# Changing an antibody Fv against a Bacteroidales ACT domain-containing protein, one round at a time

The target is an ACT domain-containing protein from Bacteroidales, and the sequence here may be only one domain of it. ACT domains are small folds, best known as amino acid-sensing modules in metabolic enzymes. The binder was an antibody Fv, a VH paired with a VL.

Target sequence: MDKDILFPRSTDASSLMVACRPQDYSASVIARAVEDCGAHVINLNVLASHTSHGDVQVALRIDRRNPVPAARSLRRFGYEVVEIDAPEADDPYAEQARSRANELLRYLEI

Starting design, VH then VL: VH: EVQLVESGGGLVQPGGSLKLSCAASGFILRFSVLHWVRQASGKGLEWVGRILVMGSSTATAYAASMRGRLTISRDDSKNTAFLQMNSLKSDDTAMYYCVIPSEGRGTQWGQGTLVTVSS VL: DIVMTQSPLSLSVTPGEPASISCRSSQSLYLALGTNDLEWYLQKPGQSPQPLIYLASNRYSGVPDRFSGSGSGTDFTLKIIRVEAEDAGTYYCMQDLQLPYTFGQGTRLEIK

A model of the two together, with the target as the first chain:
């Protein structure tokens, strides 16, 4: 399967990584938490690898450049947001937002 | 449209029990995070607890001051949440609200139901 | 628990004049990308609380633009640039960064 078909490039999207216990995983609940903020899920991928504590990791791509409202909603639904990534590349302001998102990831990994 | 209606409040003696209801309409409660918040007369707001669904499990959390005396539950067929309160004390006298946070619609509060604990 | 402290606890303002309410948290409320997980509510007499501000600085839909929130870390401010009679009530800040969610003690705004 071509990566460009599965993961289309877009400057109007952002990414999040969610972690939870296996029994807490639900694609429908995760998608609903994202959509509660008005965003939509573009990709939802359950990673093959788990954390060292056995947690499931879920990679999300959403149709918002700013992932913070979705991250807050996911936390309210009980999920851990372990990583966020804002758009970069052909927009100078996107690179600035990505740099700030990387700072957040450092804090969230405490 | 979206409404939360609390009921089941009333007068109860210290040591007694009471079960409050929060009936939801305009959305499916099972897919929401629901909180209970209380307010003593003329006082501030205090978070009491919450209930949510994660995967196949239901998770609850309670304020330390209320732990061991409360149970939050729901009946999805009635789209209704409940707050069971036991071993009530006079300082549990308050207006009790059910509260649904939402990023898109803003946080929704019911009108509240009054619980009075008095001899 | 994160302790939320508001000041002043009571404020009396002439219509058309500005009002400012402070909220301080015992721990940082920083969440991500310059945002802080702090809410502001207004409770008008005889009503349940209504949301005003989320993530410290964003107005909920339907909230007049005379309300603005600012601040970061542990220090936050709600401002009303021109107070109107309908703004009377008690204002609460709340953190929802971690359980238990906690509220400030409230600031009663009275219109002269």
């Amino acid at each position: 399967m071509d990566k460009d078909i599965l993961f289309p490039r877009s400057t109007d999207a952002s990414s999040l990584m969610v972690a939870c216990r296996p029994q807490d995983y639900s694609a429908s609940v995760i998608a609903r938490a994202v959509e509660d903020c008005g965003a939509h899920v573009i990709n939802l991928n359950v990673l093959a690898s788990h954390t060292s504590h056995g947690d499931v990791q879920v990679a999300l791509r959403i149709d918002r450049r700013n992932p913070v409202p979705a991250a807050r909603s996911l936390r309210r639904f009980g999920y851990e947001v372990v990583e966020i990534d804002a758009p970069e590349a052909d927009d100078p302001y996107a690179e600035q937002a990505r740099s700030r998102a990387n700072e957040l990831l450092r804090y969230l990994e405490i | 449209e979206v409404q939360l209606v609390e009921s089941g409040g009333g007068l109860v003696q210290p040591g007694g029990s009471l079960k409050l209801s929060c009936a939801a309409s305009g959305f499916i409660l099972r897919f929401s995070v629901l909180h209970w918040v209380r307010q003593a007369s003329g006082k501030g707001l205090e978070w009491v607890g919450r209930i949510l669904v994660m995967g196949s499990s239901t998770a609850t959390a309670y304020a330390a001051s209320m732990r061991g005396r409360l149970t939050i539950s729901r009946d999805d067929s009635k789209n209704t949440a409940f707050l069971q309160m036991n071993s009530l004390k006079s300082d549990d006298t308050a207006m009790y609200y059910c509260v649904i946070p939402s990023e898109g619609r803003g946080t929704q509060w019911g009108q509240g139901t009054l619980v009075t604990v008095s001899s | 628990d994160i302790v939320m402290t508001q000041s002043p606890l009571s404020l009396s303002v002439t219509p058309g004049e500005p009002a400012s309410i402070s909220c301080r948290s015992s721990q940082s409320l920083y969440l991500a990308l310059g945002t802080n997980d702090l809410e502001w509510y207004l409770q008008k007499p005889g009503q349940s609380p209504q949301p005003l501000i989320y993530l410290a600085s964003n107005r909920y839909s339907g909230v007049p633009d005379r309300f603005s929130g600012s601040g970061s870390g542990t220090d936050f401010t709600l401002k009303i640039i021109r107070v109107e009679a309908e703004d009377a009530g008690t204002y609460y800040c709340m953190q929802d960064l971690q359980l238990p969610y906690t509220f400030g003690q409230g600031t009663r705004l009275e219109i002269k």

Binder residues carry the prefix H: or L:, and residues without a prefix belong to the target. Numbering simply runs along each chain, so it is not Kabat or IMGT.

The site has two characters. One part is strongly basic, with R72, R75 and R76 on a helix and R32 nearby, broken up by the acids D24 and D36. The other is greasy: P67, V68 and I84 in one patch, F77, G78 and Y79 in another. In the starting design, H:M54 covered D24, G78 and Y79, while H:E103, L:D37, L:E39 and L:D96 formed salt bridges with the arginines. L:L33 sat on the P67/V68/I84 patch.

Nothing here was measured: the structures are predicted, and each verdict on binding is a computed one, taken from how a structure prediction model rated the interface.

## H:G55I with H:S102D

It seems that H:G55I and H:S102D, placed together in the parent sequence, were unfavorable to binding, so the parent sequence stayed as it was. H:G55 is in CDR-H2, where its backbone hydrogen-bonded to the backbone of D24. H:S102, in CDR-H3, hydrogen-bonded to D36. The model could not place the double variant with confidence, so its new contacts are unknown. A plausible reason is that H:S102D set an acid beside the acid D36, but the pair was not separated here and H:G55I may have done the harm.

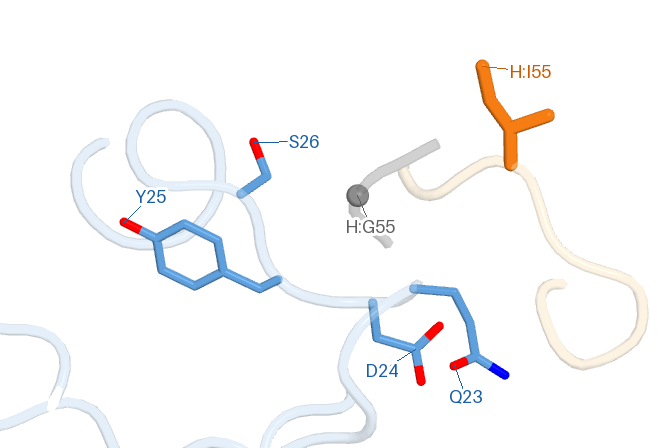
H:G55I laid onto the earlier design's pose, with the old residue in gray, the new side chain in orange and target residues Q23, D24, Y25 and S26 in blue. Dashes in these pictures mark polar contacts in a single prediction; only those that persist from model to model count as bonds in the text.

## H:P101W with H:E103R

Per the model, binding after H:P101W and H:E103R moved sharply downward relative to the parent sequence, which was kept. Both residues are in CDR-H3. H:P101 rested against R76, while H:E103 formed salt bridges with R72 and R76, touched C37 and made a backbone hydrogen bond to D36. No trustworthy placement came back for the variant. The likely trouble is charge, since H:E103R pointed a positive side chain at two arginines. The design cannot say what H:P101W did by itself.

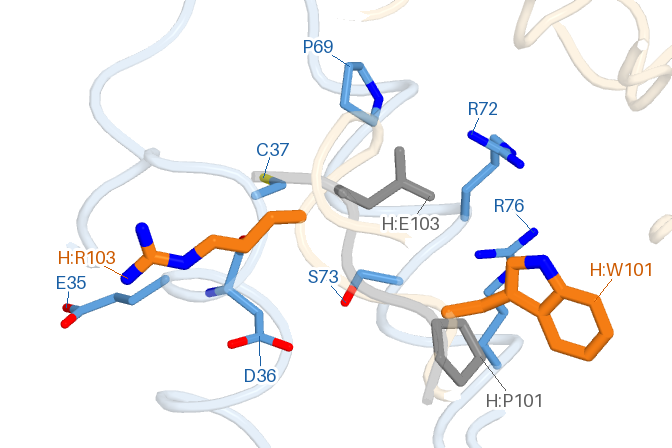
H:P101W and H:E103R beside target residues E35, D36, C37, P69, R72, S73 and R76.

## H:G55K

What was modeled in this case was H:G55K alone, and it appeared to impair binding to the target severely. The parent sequence carried on with glycine, whose backbone bonded to that of D24. With lysine, the predicted pose was too uncertain to read. Lysine's positive charge should in principle suit D24, so charge does not explain the result. Its bulk might, because glycine has no side chain to accommodate, though without a reliable pose that remains a guess.

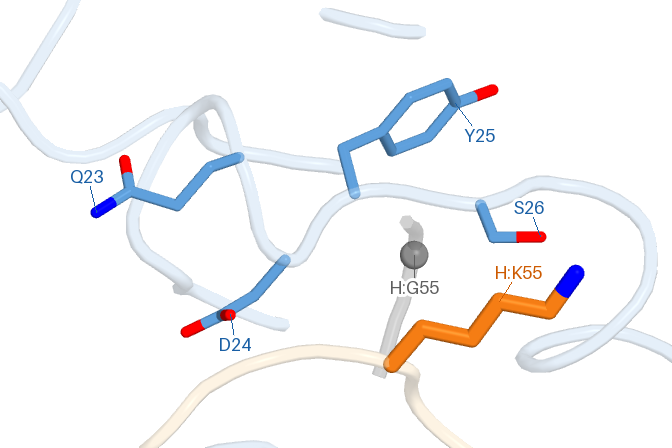
H:G55K laid onto the earlier design's pose, near target residues Q23, D24, Y25 and S26.

## H:F31Y with L:L33E

Introduced into the binder, H:F31Y and L:L33E gave a predicted affinity that was badly compromised, and neither change was kept. H:F31, in CDR-H1, lay against R32. L:L33, in CDR-L1, covered P67, V68 and I84. The model lost confidence in where both new residues sat. L:L33E is the more suspect on chemistry, as it offered a charged side chain to a greasy patch, but the two changes were only tried together.

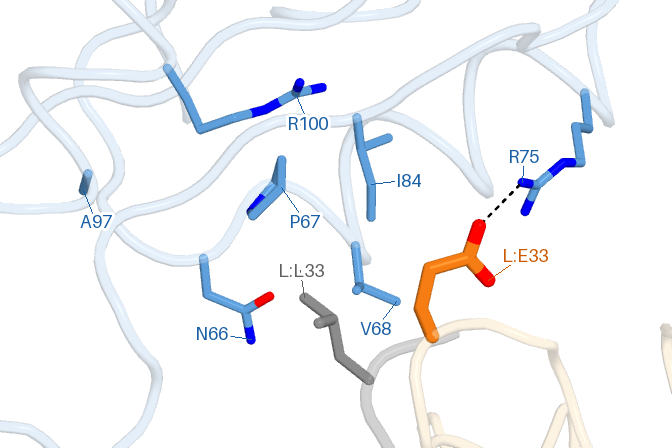
L:L33E near target residues N66, P67, V68, R75, I84, A97 and R100.

## H:F31H with H:M54I

It seems that H:F31H and H:M54I, placed in the parent sequence together, were favorable to binding, and the double variant became the new parent sequence. Both residues kept their partners: H:H31 still lay against R32, and H:I54 still covered D24, G78 and Y79. The backbone of H:G55 also picked up a hydrogen bond to Y79. Isoleucine kept the greasy character of methionine in a stiffer side chain, which may have helped. The credit cannot be divided between the two changes.

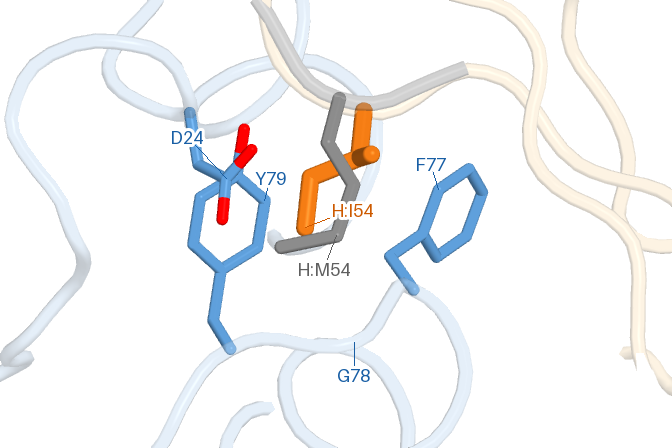
H:M54I against target residues D24, F77, G78 and Y79.

## H:I54K with L:D37E

Per the model, binding after H:I54K and L:D37E moved far downward from the parent sequence, so both were dropped. H:I54 was covering D24, G78 and Y79, and L:D37 held a salt bridge with R72. Neither replacement could be placed confidently. L:D37E kept the negative charge, so the likelier problem is H:I54K, which gave up a greasy side chain over G78 and Y79. The pairing leaves that unproven.

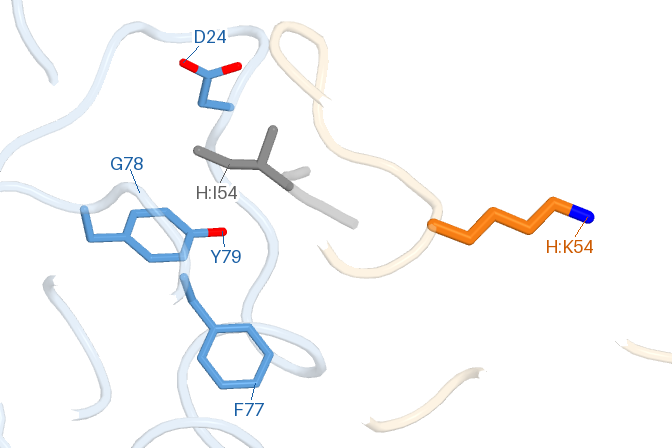
H:I54K laid onto the earlier design's pose, near target residues D24, F77, G78 and Y79.

## H:I54F

What was modeled here was H:I54F as a single change, and it appeared to impair binding to the target severely. The parent sequence kept isoleucine. Phenylalanine is also greasy, yet the model gave no dependable position for it over D24, G78 and Y79. Hydrophobicity alone was evidently not enough, and the larger, flat ring may simply have fitted this spot poorly.

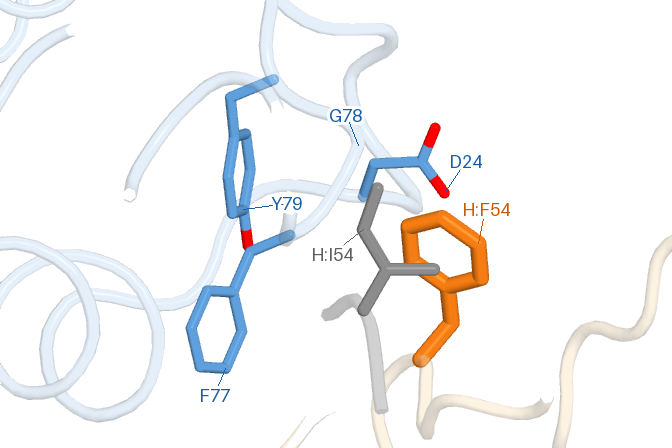
H:I54F laid onto the earlier design's pose, near target residues D24, F77, G78 and Y79.

## H:P101F

Introduced into the binder, H:P101F gave a predicted affinity that was improved, and it was carried forward. Proline at this CDR-H3 position had lain against R76. Phenylalanine did too, and its backbone also hydrogen-bonded to R76. Nearby, H:R105 gained a salt bridge with D36, while H:E103 gave up its packing against C37, P69 and R72. An aromatic ring can lie well against an arginine side chain, which may be why the exchange paid off in the prediction.

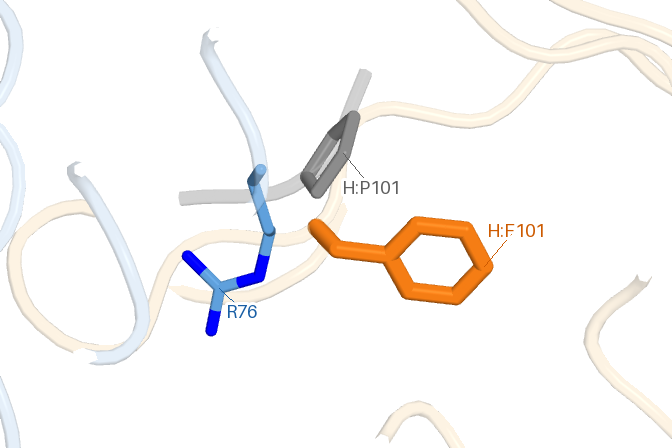
H:P101F beside target residue R76.

## L:L33W

It seems that L:L33W, placed in the parent sequence, was unfavorable to binding, and leucine was retained. L:L33 had been touching P67, V68, I84 and Y93. Tryptophan touched A86 and A89 instead, and L:D37 regained a salt bridge with R75. That extra salt bridge did not rescue the design. Tryptophan is greasy but much larger than leucine, and its size probably pushed it off the original patch.

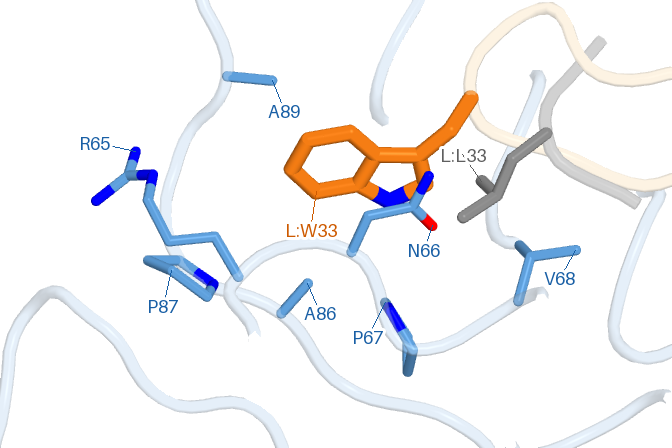
L:L33W near target residues R65, N66, P67, V68, A86, P87 and A89.

## L:L31F

Per the model, binding after L:L31F moved upward relative to the parent sequence, and the change was kept. L:L31, in CDR-L1, had touched only R72 and R75. Phenylalanine held both and reached V68, A71 and I84 as well. L:Y101 gained a hydrogen bond to R76, while H:H31 lost one to R32. The broader ring likely helped by covering greasy residues and arginine side chains at once.

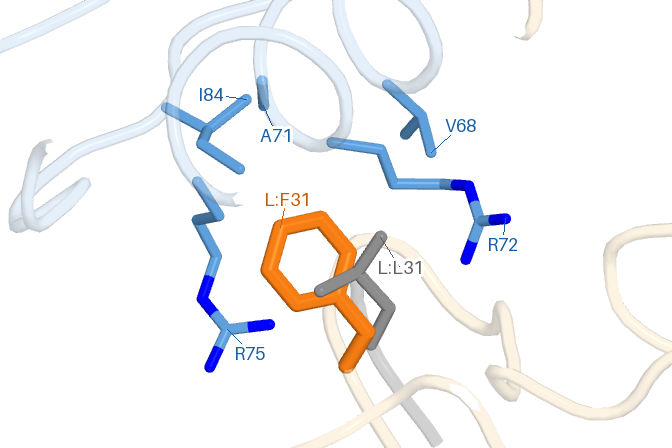
L:L31F against target residues V68, A71, R72, R75 and I84.

## H:S57A with H:S102T

What was modeled in this case was H:S57A together with H:S102T, and the pair appeared to leave binding to the target essentially unaffected. The parent sequence was not replaced. H:S57 had no lasting contact with the target, and neither did the alanine. H:S102 had hydrogen-bonded to D36, whereas threonine made only slight contact with D36 and R76. Around them, H:R105 hydrogen-bonded to the backbone of D36 and packed against C37, H:E103 reached S73, and L:E39 lost its salt bridge with R72. These gains and losses may have roughly cancelled.

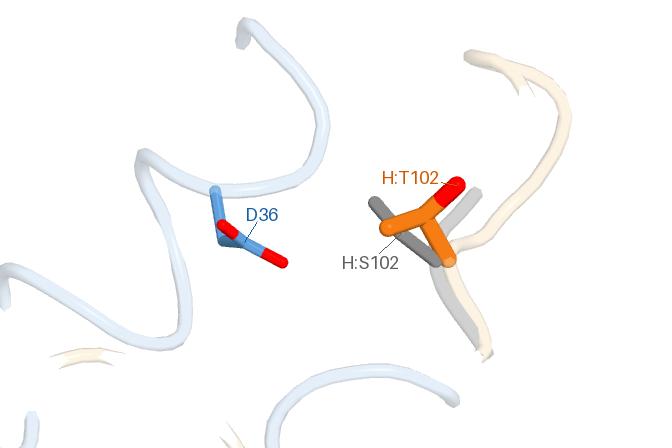
H:S102T, from the design that also carried H:S57A, beside target residue D36.

## H:S102T

Introduced into the binder by itself, H:S102T gave a predicted affinity that was about conserved, and serine stayed. Again the hydrogen bond to D36 gave way to light contact with D36 and R76, and L:E39 again lost its salt bridge with R72. H:E103 touched S73, and the backbone of L:D96 gained a hydrogen bond to R72. Serine and threonine are close in chemistry, which fits the small effect.

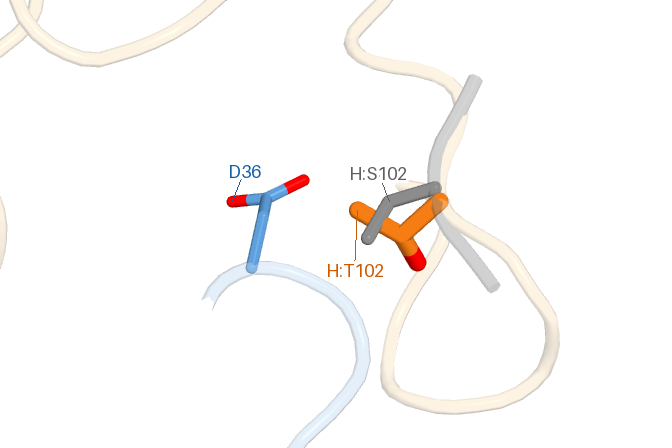
H:S102T as a single change, beside target residue D36.

## L:T35V

It seems that L:T35V, placed in the parent sequence, was inconsequential for binding, so threonine remained. Both side chains rested on V68. H:E103 gained contact with S73, but L:L33 let go of I84 and L:L55 let go of V68. Valine is nearly the same size as threonine and greasier, yet any benefit from that was not visible in the result.

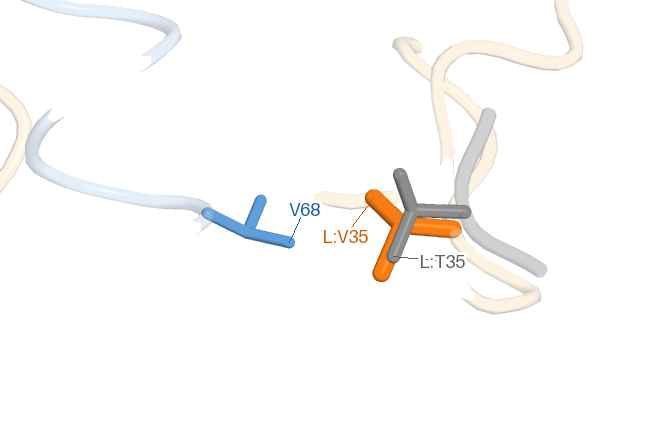
L:T35V against target residue V68.

## L:Y101G

Per the model, binding after L:Y101G moved downward relative to the parent sequence, and tyrosine was kept. L:Y101, in CDR-L3, had hydrogen-bonded to R76. Glycine has no side chain to offer and made no lasting contact. The salt bridge between H:R105 and D36 also disappeared. The simplest reading is that the interface missed the tyrosine side chain.

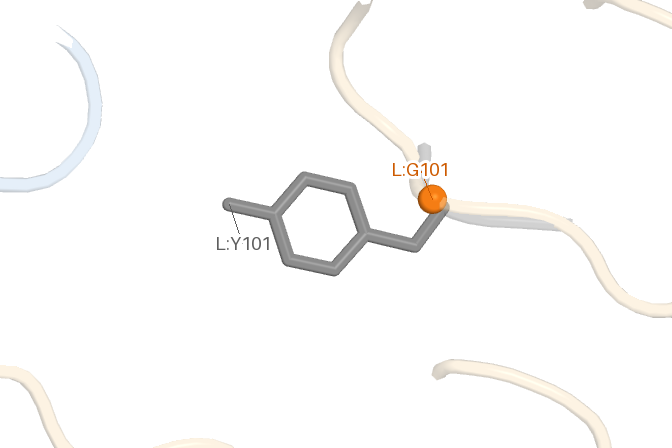
L:Y101G, with the old binder laid onto the new pose and no target residue close enough to be drawn.

## The overall best

The best design was the parent sequence as it stood after L:L31F. It carried H:F31H, H:M54I, H:P101F and L:L31F, and was predicted to bind far better than the starting design.

Final design, VH then VL: VH: EVQLVESGGGLVQPGGSLKLSCAASGFILRHSVLHWVRQASGKGLEWVGRILVIGSSTATAYAASMRGRLTISRDDSKNTAFLQMNSLKSDDTAMYYCVIFSEGRGTQWGQGTLVTVSS VL: DIVMTQSPLSLSVTPGEPASISCRSSQSLYFALGTNDLEWYLQKPGQSPQPLIYLASNRYSGVPDRFSGSGSGTDFTLKIIRVEAEDAGTYYCMQDLQLPYTFGQGTRLEIK

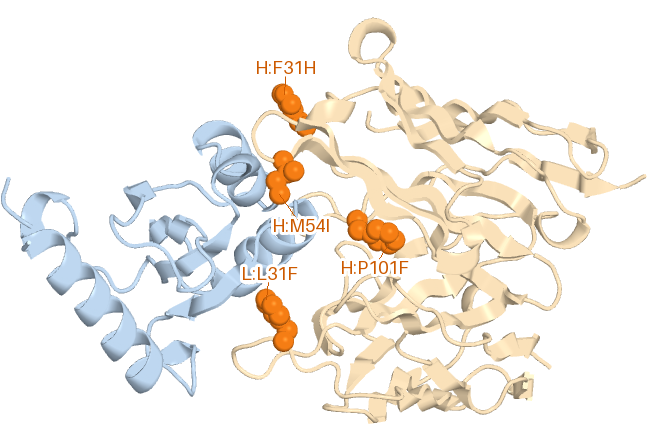
The whole final complex, with the target in pale blue, the binder in pale orange and the side chains that differ from the start as orange spheres.

## What this target wants from a binder

The predictions favor aromatic side chains against the arginine-rich helix, with phenylalanine at H:101 over R76 and at L:31 across V68, A71, R72, R75 and I84. They also favor keeping L:Y101, which reaches R76. Around these, acids at H:103, L:37, L:39 and L:96 answer R72 and R76; reversing the charge at H:103 went with a steep predicted loss, though H:P101W was changed alongside it.

The greasy spots appear particular about size. Position H:54 favored isoleucine over phenylalanine, and lysine there did badly in company with L:D37E. Position L:33 favored leucine over tryptophan, and glutamate did badly there alongside H:F31Y. H:G55 is best left as glycine: lysine alone was strongly unfavorable, and isoleucine failed in a pair.

H:S102 and L:T35 tolerated close relatives, threonine and valine, without a clear gain. Histidine at H:31 arrived together with H:M54I, so its own value is still open.